The target was a bacterial FHA domain-containing protein.

Target sequence, whose residues carry no prefix: MWTLVVRKSPSLRAGAAFSFSTGAHALAGRAPETDIHLDDTFVSSKHALFEATPAGLQVEDLRSTNGTQVNGADISGARVLLPGDRVEIGDTVFEVEVR

Starting antibody Fv, numbered sequentially along its heavy (H:) and light (L:) chains: VH: EVKLHQSGAELVNPGASVKISCKAPGYNFTNESFEWVKQRPGHGLEWIGEIYLGNGATNYNEKFKDKATFTADTSSNTAYMQLSSLTSDDSAVYYCAKGKLRYWGQGTTVTVSS VL: DIELTQSPSSMYASLGERVTITCKASQDISIIFNWFQQKPGKSPKTLIYHIDNLGDGVPSRFSGSGSGQDYSLIISSLEFEDMGIYYCLQKYGLDWTFGGGTKLELK

Here is the predicted structure of the unmutated complex.
């Protein structure tokens, strides 16, 4: 089961986890209706979409103002993640695990 | 802008197989998928399935899982779809696409003779 | 399976007219909801992705909206080049569904 673990965040507890079975998805953003709510002024209302695909966990940047980084590099569109990858959205850092 | 180039038109006999290629030159996305779509006159668009180039993982529409087989060559950034046991219902234009149908190939017409 | 009921199946409209095409899902769906345009003899082209984001190079007269089960494509002022067939698409998990299409012709 693919898992995002918070490593640091201004609004989420370090060690908080979000788990995905295949086909699951979560919208990350500042808007209160998002699945992964990030109370962070550097985060767009609908910032990024996580999706558990047949190839693994994927993140897609939704044309956010400040971008989405994987291992320190901006992504353009969608990126399939590997265990140990770090995803940055605003000041929040997730690490990808398989549990 | 990603440009997808598909193989040429095919005229084939019933019961035969055909293999369509789809190449995305100039850009290498080992972590991206290719998607396949069927269009028959009067039947609109049907999603056939997808293949991820990096690990070869596939996801088929159940309607097509016994009809279509996806393969890929990551070194050439090329996806393939084989259609088997062809009937007249398989006569259609077949599109490849990329980025959750954001970029489309030019289409490949397959005609199954009677 | 999730069904998309697209309406109308065909229509005529005049230049400059506001055109609305709708798509109704059989259940609530995700933000992955797109609109495509297909001109005669051409491949489909992405107009709108993720409900309301304009595709690359798509004129601002196109817009999308919707939530839950109800989604719309709007052309604020119809142009000659807008003739063709329009399709909606949803993706929910591993389930991908096209609407039946809307043929748009000039009156």
């Amino acid at each position: 089961m693919w898992t995002l673990v918070v490593r640091k965040s201004p609004s989420l507890r370090a060690g908080a986890a979000f788990s995905f079975s295949t086909g699951a998805h979560a919208l990350a953003g500042r808007a209160p209706e998002t699945d992964i709510h990030l109370d962070d002024t550097f985060v767009s209302s609908k910032h990024a979409l996580f999706e558990a695909t047949p190839a693994g966990l994927q993140v897609e940047d939704l044309r956010s103002t400040n971008g989405t980084q994987v291992n320190g590099a901006d992504i353009s569109g969608a990126r399939v993640l590997l265990p140990g990858d770090r995803v940055e959205i605003g000041d929040t850092v997730f690490e990808v695990e398989v549990r | 802008e990603v440009k997808l180039h598909q193989s040429g038109a095919e005229l084939v006999n019933p019961g035969a197989s055909v293999k369509i290629s789809c190449k995305a030159p100039g850009y290498n996305f080992t972590n991206e998928s290719f998607e396949w779509v069927k269009q028959r006159p009067g039947h609109g668009l049907e999603w056939i399935g997808e293949i991820y180039l990096g690990n070869g993982a596939t996801n088929y529409n159940e309607k097509f899982k016994d009809k279509a087989t996806f393969t890929a060559d990551t070194s050439s950034n090329t996806a393939y779809m084989q259609l088997s046991s062809l009937t007249s219902d398989d006569s259609a234009v077949y599109y490849c696409a990329k980025g959750k149908l954001r970029y489309w190939g030019q289409g490949t017409t397959v005609t199954v003779s009677s | 399976d999730i069904e998309l009921t697209q309406s109308p199946s065909s229509m005529y409209a005049s230049l400059g007219e506001r055109v609305t095409i709708t798509c109704k899902a059989s259940q609530d769906i995700s933000i992955i909801f797109n609109w495509f345009q297909q001109k005669p003899g051409k491949s489909p082209k992405t107009l709108i992705y993720h409900i309301d984001n304009l595709g690359d190079g798509v004129p601002s007269r196109f817009s999308g909206s919707g939530s839950g089960q109800d989604y719309s494509l709007i052309i604020s002022s119809l142009e000659f080049e807008d003739m063709g067939i329009y399709y909606c698409l949803q993706k929910y998990g591993l389930d991908w569904t096209f609407g039946g299409g809307t043929k748009l012709e000039l009156k």

All structures and binding effects described here were predicted by computation, not measured in the laboratory.

The first variant carried L:L54→V in CDR-L2, where the leucine's backbone hydrogen-bonded to target R63. The prediction was essentially unchanged, and the starting design remained the parent sequence. Valine only grazed R63 and L:I31 lost contact with L27, suggesting that neither interaction was critical.

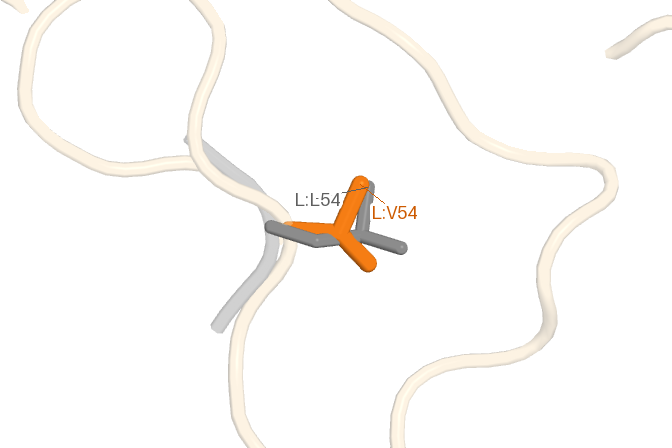
L:L54→V, with the old side chain gray and the new one orange; target residues, blue in other close-ups, are too distant to appear. Here and below, any dashes link polar atoms that lie close in one sampled model; the text counts only contacts that most of the models share.

The next variant combined H:N31→T and H:E32→Y in CDR-H1 with L:N53→M in CDR-L2. H:N31 had rested on V80, H:E32 had brushed A78, and L:N53 had lacked a steady partner. The combination came out ahead in the prediction and became the parent sequence. Threonine lay against R79, tyrosine met A78 and hydrogen-bonded to its backbone, and methionine covered L62 and R63. Target E60 also exchanged a salt bridge with H:K100 for a hydrogen bond with L:H50. The added packing probably helped, although no single replacement could be credited.

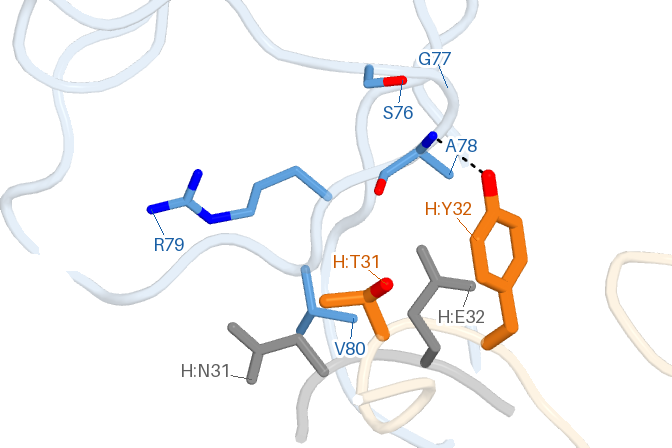
H:N31→T and H:E32→Y beside target A78, R79 and V80.

H:Y52→L in CDR-H2 was then tested with L:D52→E and L:M53→H. The tyrosine had lain across T53, P54 and A55, the aspartate had formed a salt bridge with K46, and the methionine had contacted L62 and R63. This set was computed to be strongly unfavorable and was discarded. The antibody could not be placed reliably on the target, so no new contacts were available to explain the loss.

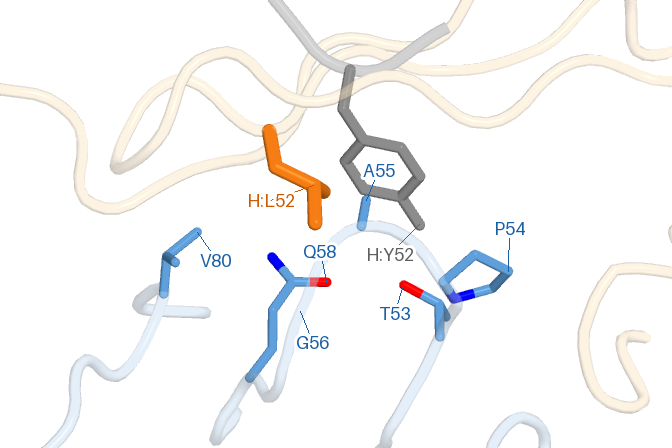
H:Y52→L with target T53, P54 and A55.

In CDR-H3, H:K100→Y replaced a lysine that formed a salt bridge with E51. The variant came out far ahead in the prediction and was carried forward. Tyrosine packed against E51 and hydrogen-bonded to both E51 and Q58. A rigid ring with a polar tip apparently suited these strand residues better than a flexible, charged chain.

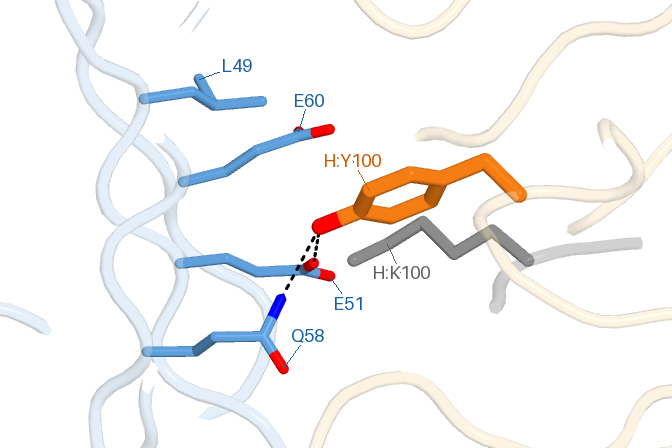
H:K100→Y among target L49, E51, Q58 and E60.

H:Y32→H was paired with L:D52→I. In the parent sequence, H:Y32 contacted E60 and A78, hydrogen-bonding to E60 and, through its backbone, to Q58, while L:D52 paired with K46. The variant fell behind in the prediction and was dropped. Histidine scarcely reached Q58, isoleucine found no stable partner, and H:Y100 lost its bond to Q58. Lost polar interactions at either site could have been responsible.

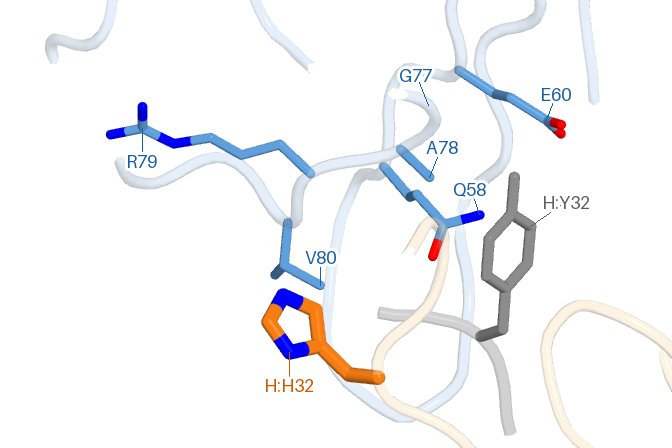
H:Y32→H near target Q58, E60 and A78.

H:G54→I added a side chain at a CDR-H2 position with no consistent target contact. The replacement was computed to be favorable and entered the parent sequence. Isoleucine settled against V80, H:T31 gained a hydrogen bond to the A78 backbone, H:N55 shifted its bond from the backbone of P54 to that of A55, and H:A57 reached A55. Covering the hydrophobic valine was the likely benefit.

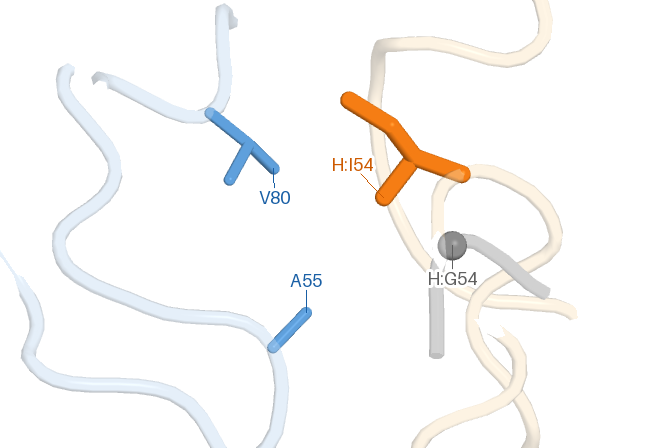
H:G54→I with target A55 and V80.

L:S30→T in CDR-L1 and L:K91→F in CDR-L3 altered a serine lying against H25 and a lysine salt-bridged to E51. Together they came out far behind in the prediction and were not kept. Threonine still touched H25, and phenylalanine rested on E51. Leaving that carboxylate beside a nonpolar ring without its countercharge was a plausible cause, although the replacements were not separated and other contacts also shifted.

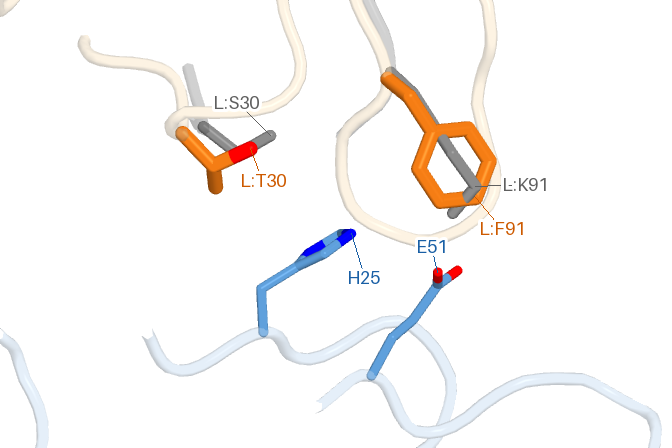
L:K91→F and L:S30→T with target E51 and H25.

H:Y100→R exchanged the tyrosine bonded to E51 and Q58 for a basic residue. The computed effect was strongly unfavorable, so tyrosine stayed. Arginine formed a salt bridge with E51 but no bond to Q58. Since lysine had also been inferior, the site seemed to reward tyrosine's shape and hydrogen bonding over charge pairing.

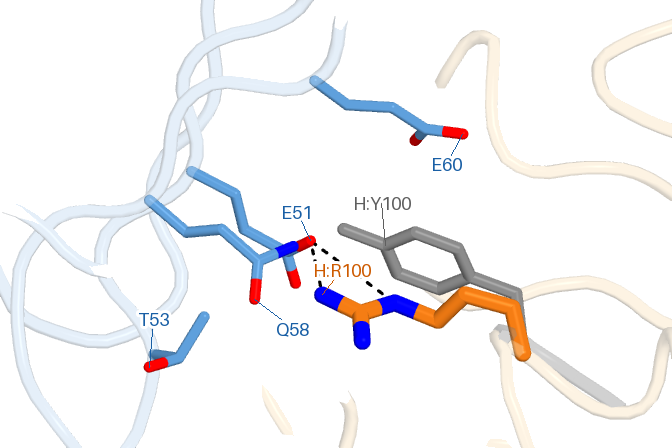
H:Y100→R among target E51, T53, Q58 and E60.

Another variant combined H:T30→I, H:T31→W and L:S30→N. H:T30 had shared a backbone-to-backbone hydrogen bond with V80, H:T31 had touched A78 and bonded to its backbone, and L:S30 had contacted H25. The prediction placed it behind the parent sequence, which was retained. Isoleucine made no lasting contact, tryptophan spread over A78, R79 and V80, and asparagine hydrogen-bonded to H25. CDR-H2 lost contacts with P54 and A55, perhaps because the bulky tryptophan displaced it, though that replacement was not tested alone.

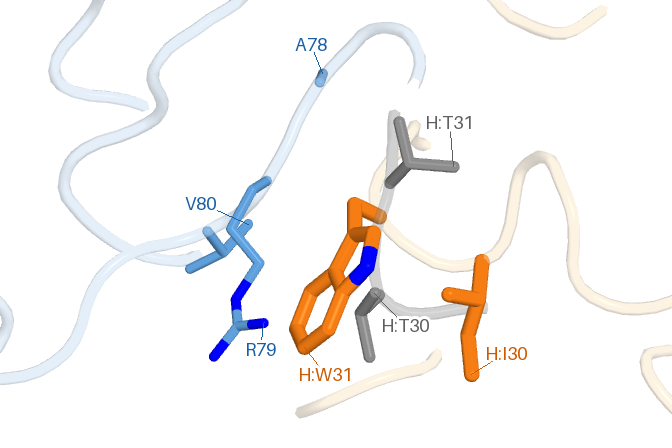
H:T31→W and H:T30→I beside target A78, R79 and V80.

L:I32→V shortened a CDR-L1 side chain that leaned on target L49. It was computed to be roughly neutral and was not adopted. Valine hardly reached L49, implying that this packing contributed little.

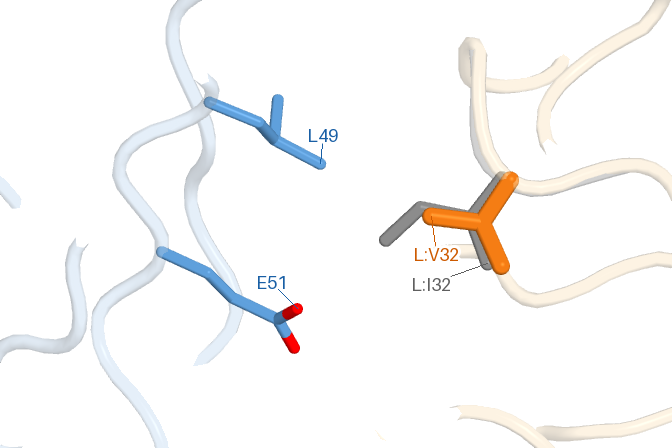
L:I32→V near target L49 and E51.

L:S30→P replaced the serine next to H25. The variant came out about level in the prediction, leaving the parent sequence unchanged. Proline preserved the contact, and L:I32 took over from L:Y92 against H25, so small gains and losses may have cancelled.

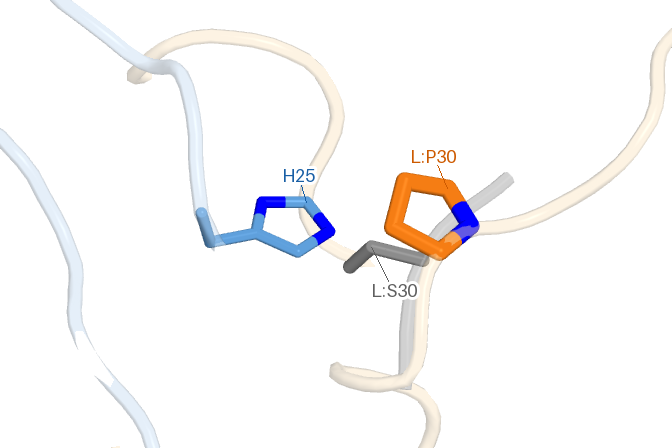
L:S30→P beside target H25.

In CDR-H2, H:E50→M removed a glutamate that only skimmed P54. This was computed to be highly unfavorable and was rejected. Methionine had no steady target contact, H:Y32 lost its hold on E60, and H:N59 left P54. The glutamate's own contacts did not explain so large an effect; it may have supported the arrangement of the surrounding loops.

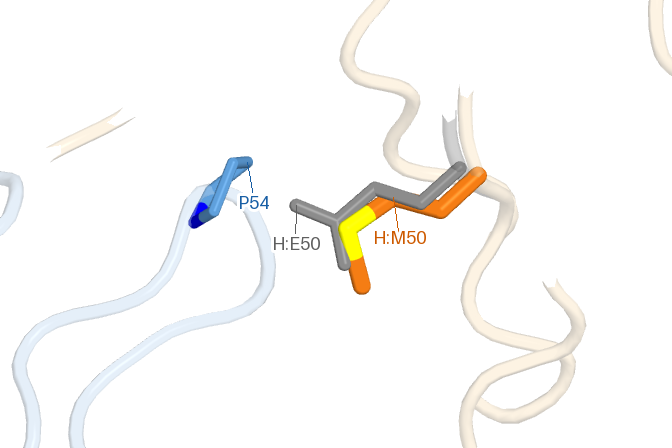
H:E50→M near target P54.

H:T30→L and L:I32→L changed the threonine whose backbone bonded to V80 and the isoleucine resting on L49. The pair came out ahead in the prediction and was incorporated into the parent sequence. H:L30 had no persistent partner, and L:L32 only brushed H25, L49 and E51, so direct contacts did not account for the gain. A subtle repositioning was possible: H:Y100 gained packing on E51, L:S30 bonded to H25 and L:L94 reached G23, while L:M53 left R63 and L:Y92 left H25.

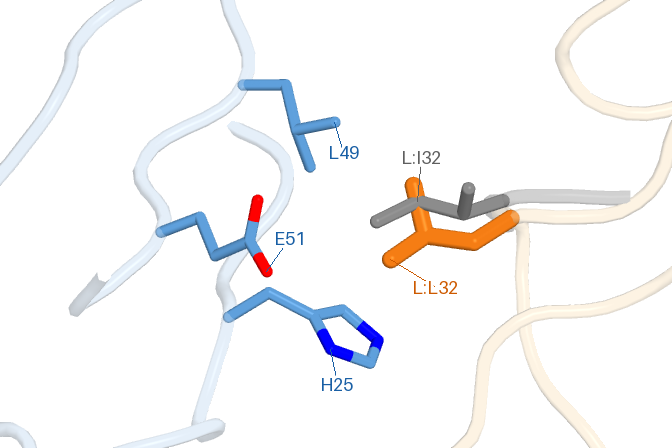
L:I32→L with target H25, L49 and E51.

H:Y32→F removed the hydroxyl from a tyrosine that hydrogen-bonded to E60 and lay against E60, G77 and A78. The replacement was computed to be unfavorable and was set aside. Phenylalanine still packed against Q58, E60 and A78 but could not make the bond, suggesting that the hydroxyl mattered in addition to the ring.

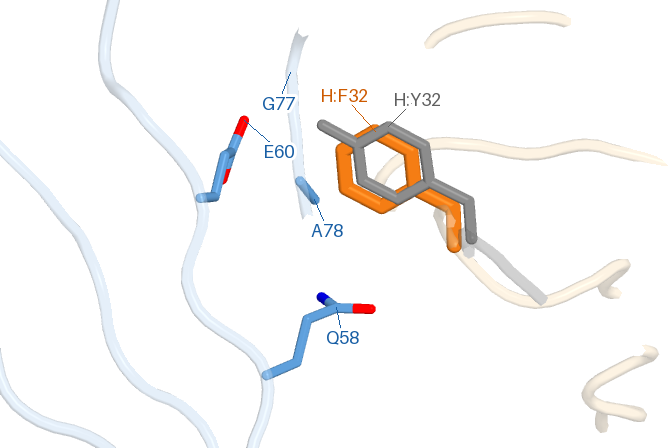
H:Y32→F among target Q58, E60, G77 and A78.

H:N55→F, L:Y49→D and L:G93→S were introduced together. The asparagine had bonded to the A55 backbone, the framework tyrosine had packed against and bonded to R63, and the CDR-L3 glycine had lightly touched G23 and E51. This variant finished far behind in the prediction and was abandoned. Its modelled position was too uncertain to assign new contacts or a cause.

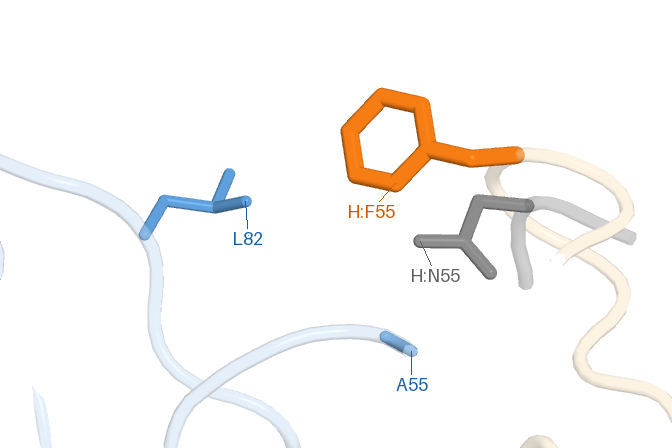
H:N55→F with target A55 and L82.

L:M53→R replaced the methionine lying on L62. It was computed to be strongly unfavorable, and methionine was retained. Arginine hydrogen-bonded to the L62 backbone but brought its positive charge close to R63, while L:H50 lost its backbone bond to K46. Repulsion and lost packing probably outweighed the new bond.

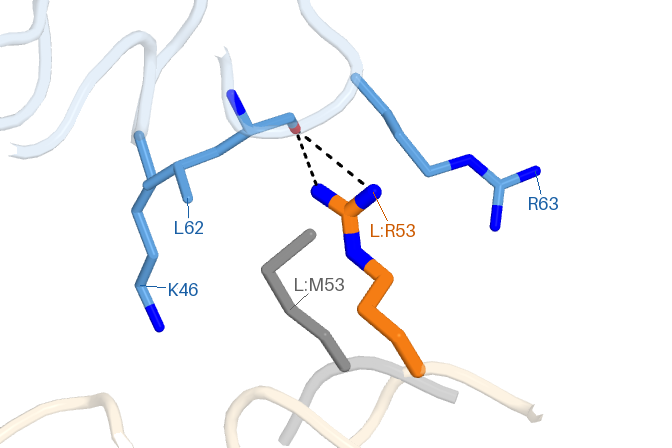
L:M53→R beside target K46, L62 and R63.

The best design carried H:T30→L, H:N31→T, H:E32→Y, H:G54→I, H:K100→Y, L:I32→L and L:N53→M. It came out far ahead of the starting design in the prediction, with a confidently modelled interface.

Final sequence: VH: EVKLHQSGAELVNPGASVKISCKAPGYNFLTYSFEWVKQRPGHGLEWIGEIYLINGATNYNEKFKDKATFTADTSSNTAYMQLSSLTSDDSAVYYCAKGYLRYWGQGTTVTVSS VL: DIELTQSPSSMYASLGERVTITCKASQDISILFNWFQQKPGKSPKTLIYHIDMLGDGVPSRFSGSGSGQDYSLIISSLEFEDMGIYYCLQKYGLDWTFGGGTKLELK

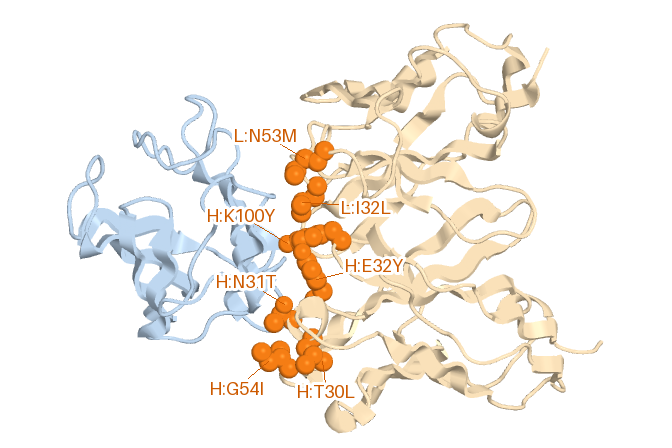
The final complex, with the target pale blue, the binder pale orange and side chains that differ from the start as orange spheres.

Overall, the predictions favored tyrosines at H:100 and H:32, offering rings and hydroxyls to the polar patch of target E51, Q58 and E60, together with a hydrophobic side chain at H:54 against V80. The best design also kept salt bridges from L:K91 to E51, H:R102 to E60, L:D52 to K46 and L:D56 to R63. It placed H:Y52 and H:N55 along the T53–A55 segment, L:Y49 on R63 and L:M53 on L62, although the individual contributions of most of these contacts were not isolated. Some variation was tolerated at L:30, L:32 and L:54.

The predictions disfavored a basic residue at H:100 despite the nearby acids, arginine at L:53 beside R63, loss of the H:Y32 hydroxyl, and methionine in place of H:E50, even though that glutamate hardly met the target. Less certainly, because the evidence came from combined replacements, they also disfavored a bulky residue at H:31 and nonpolar residues in place of L:K91 or L:D52.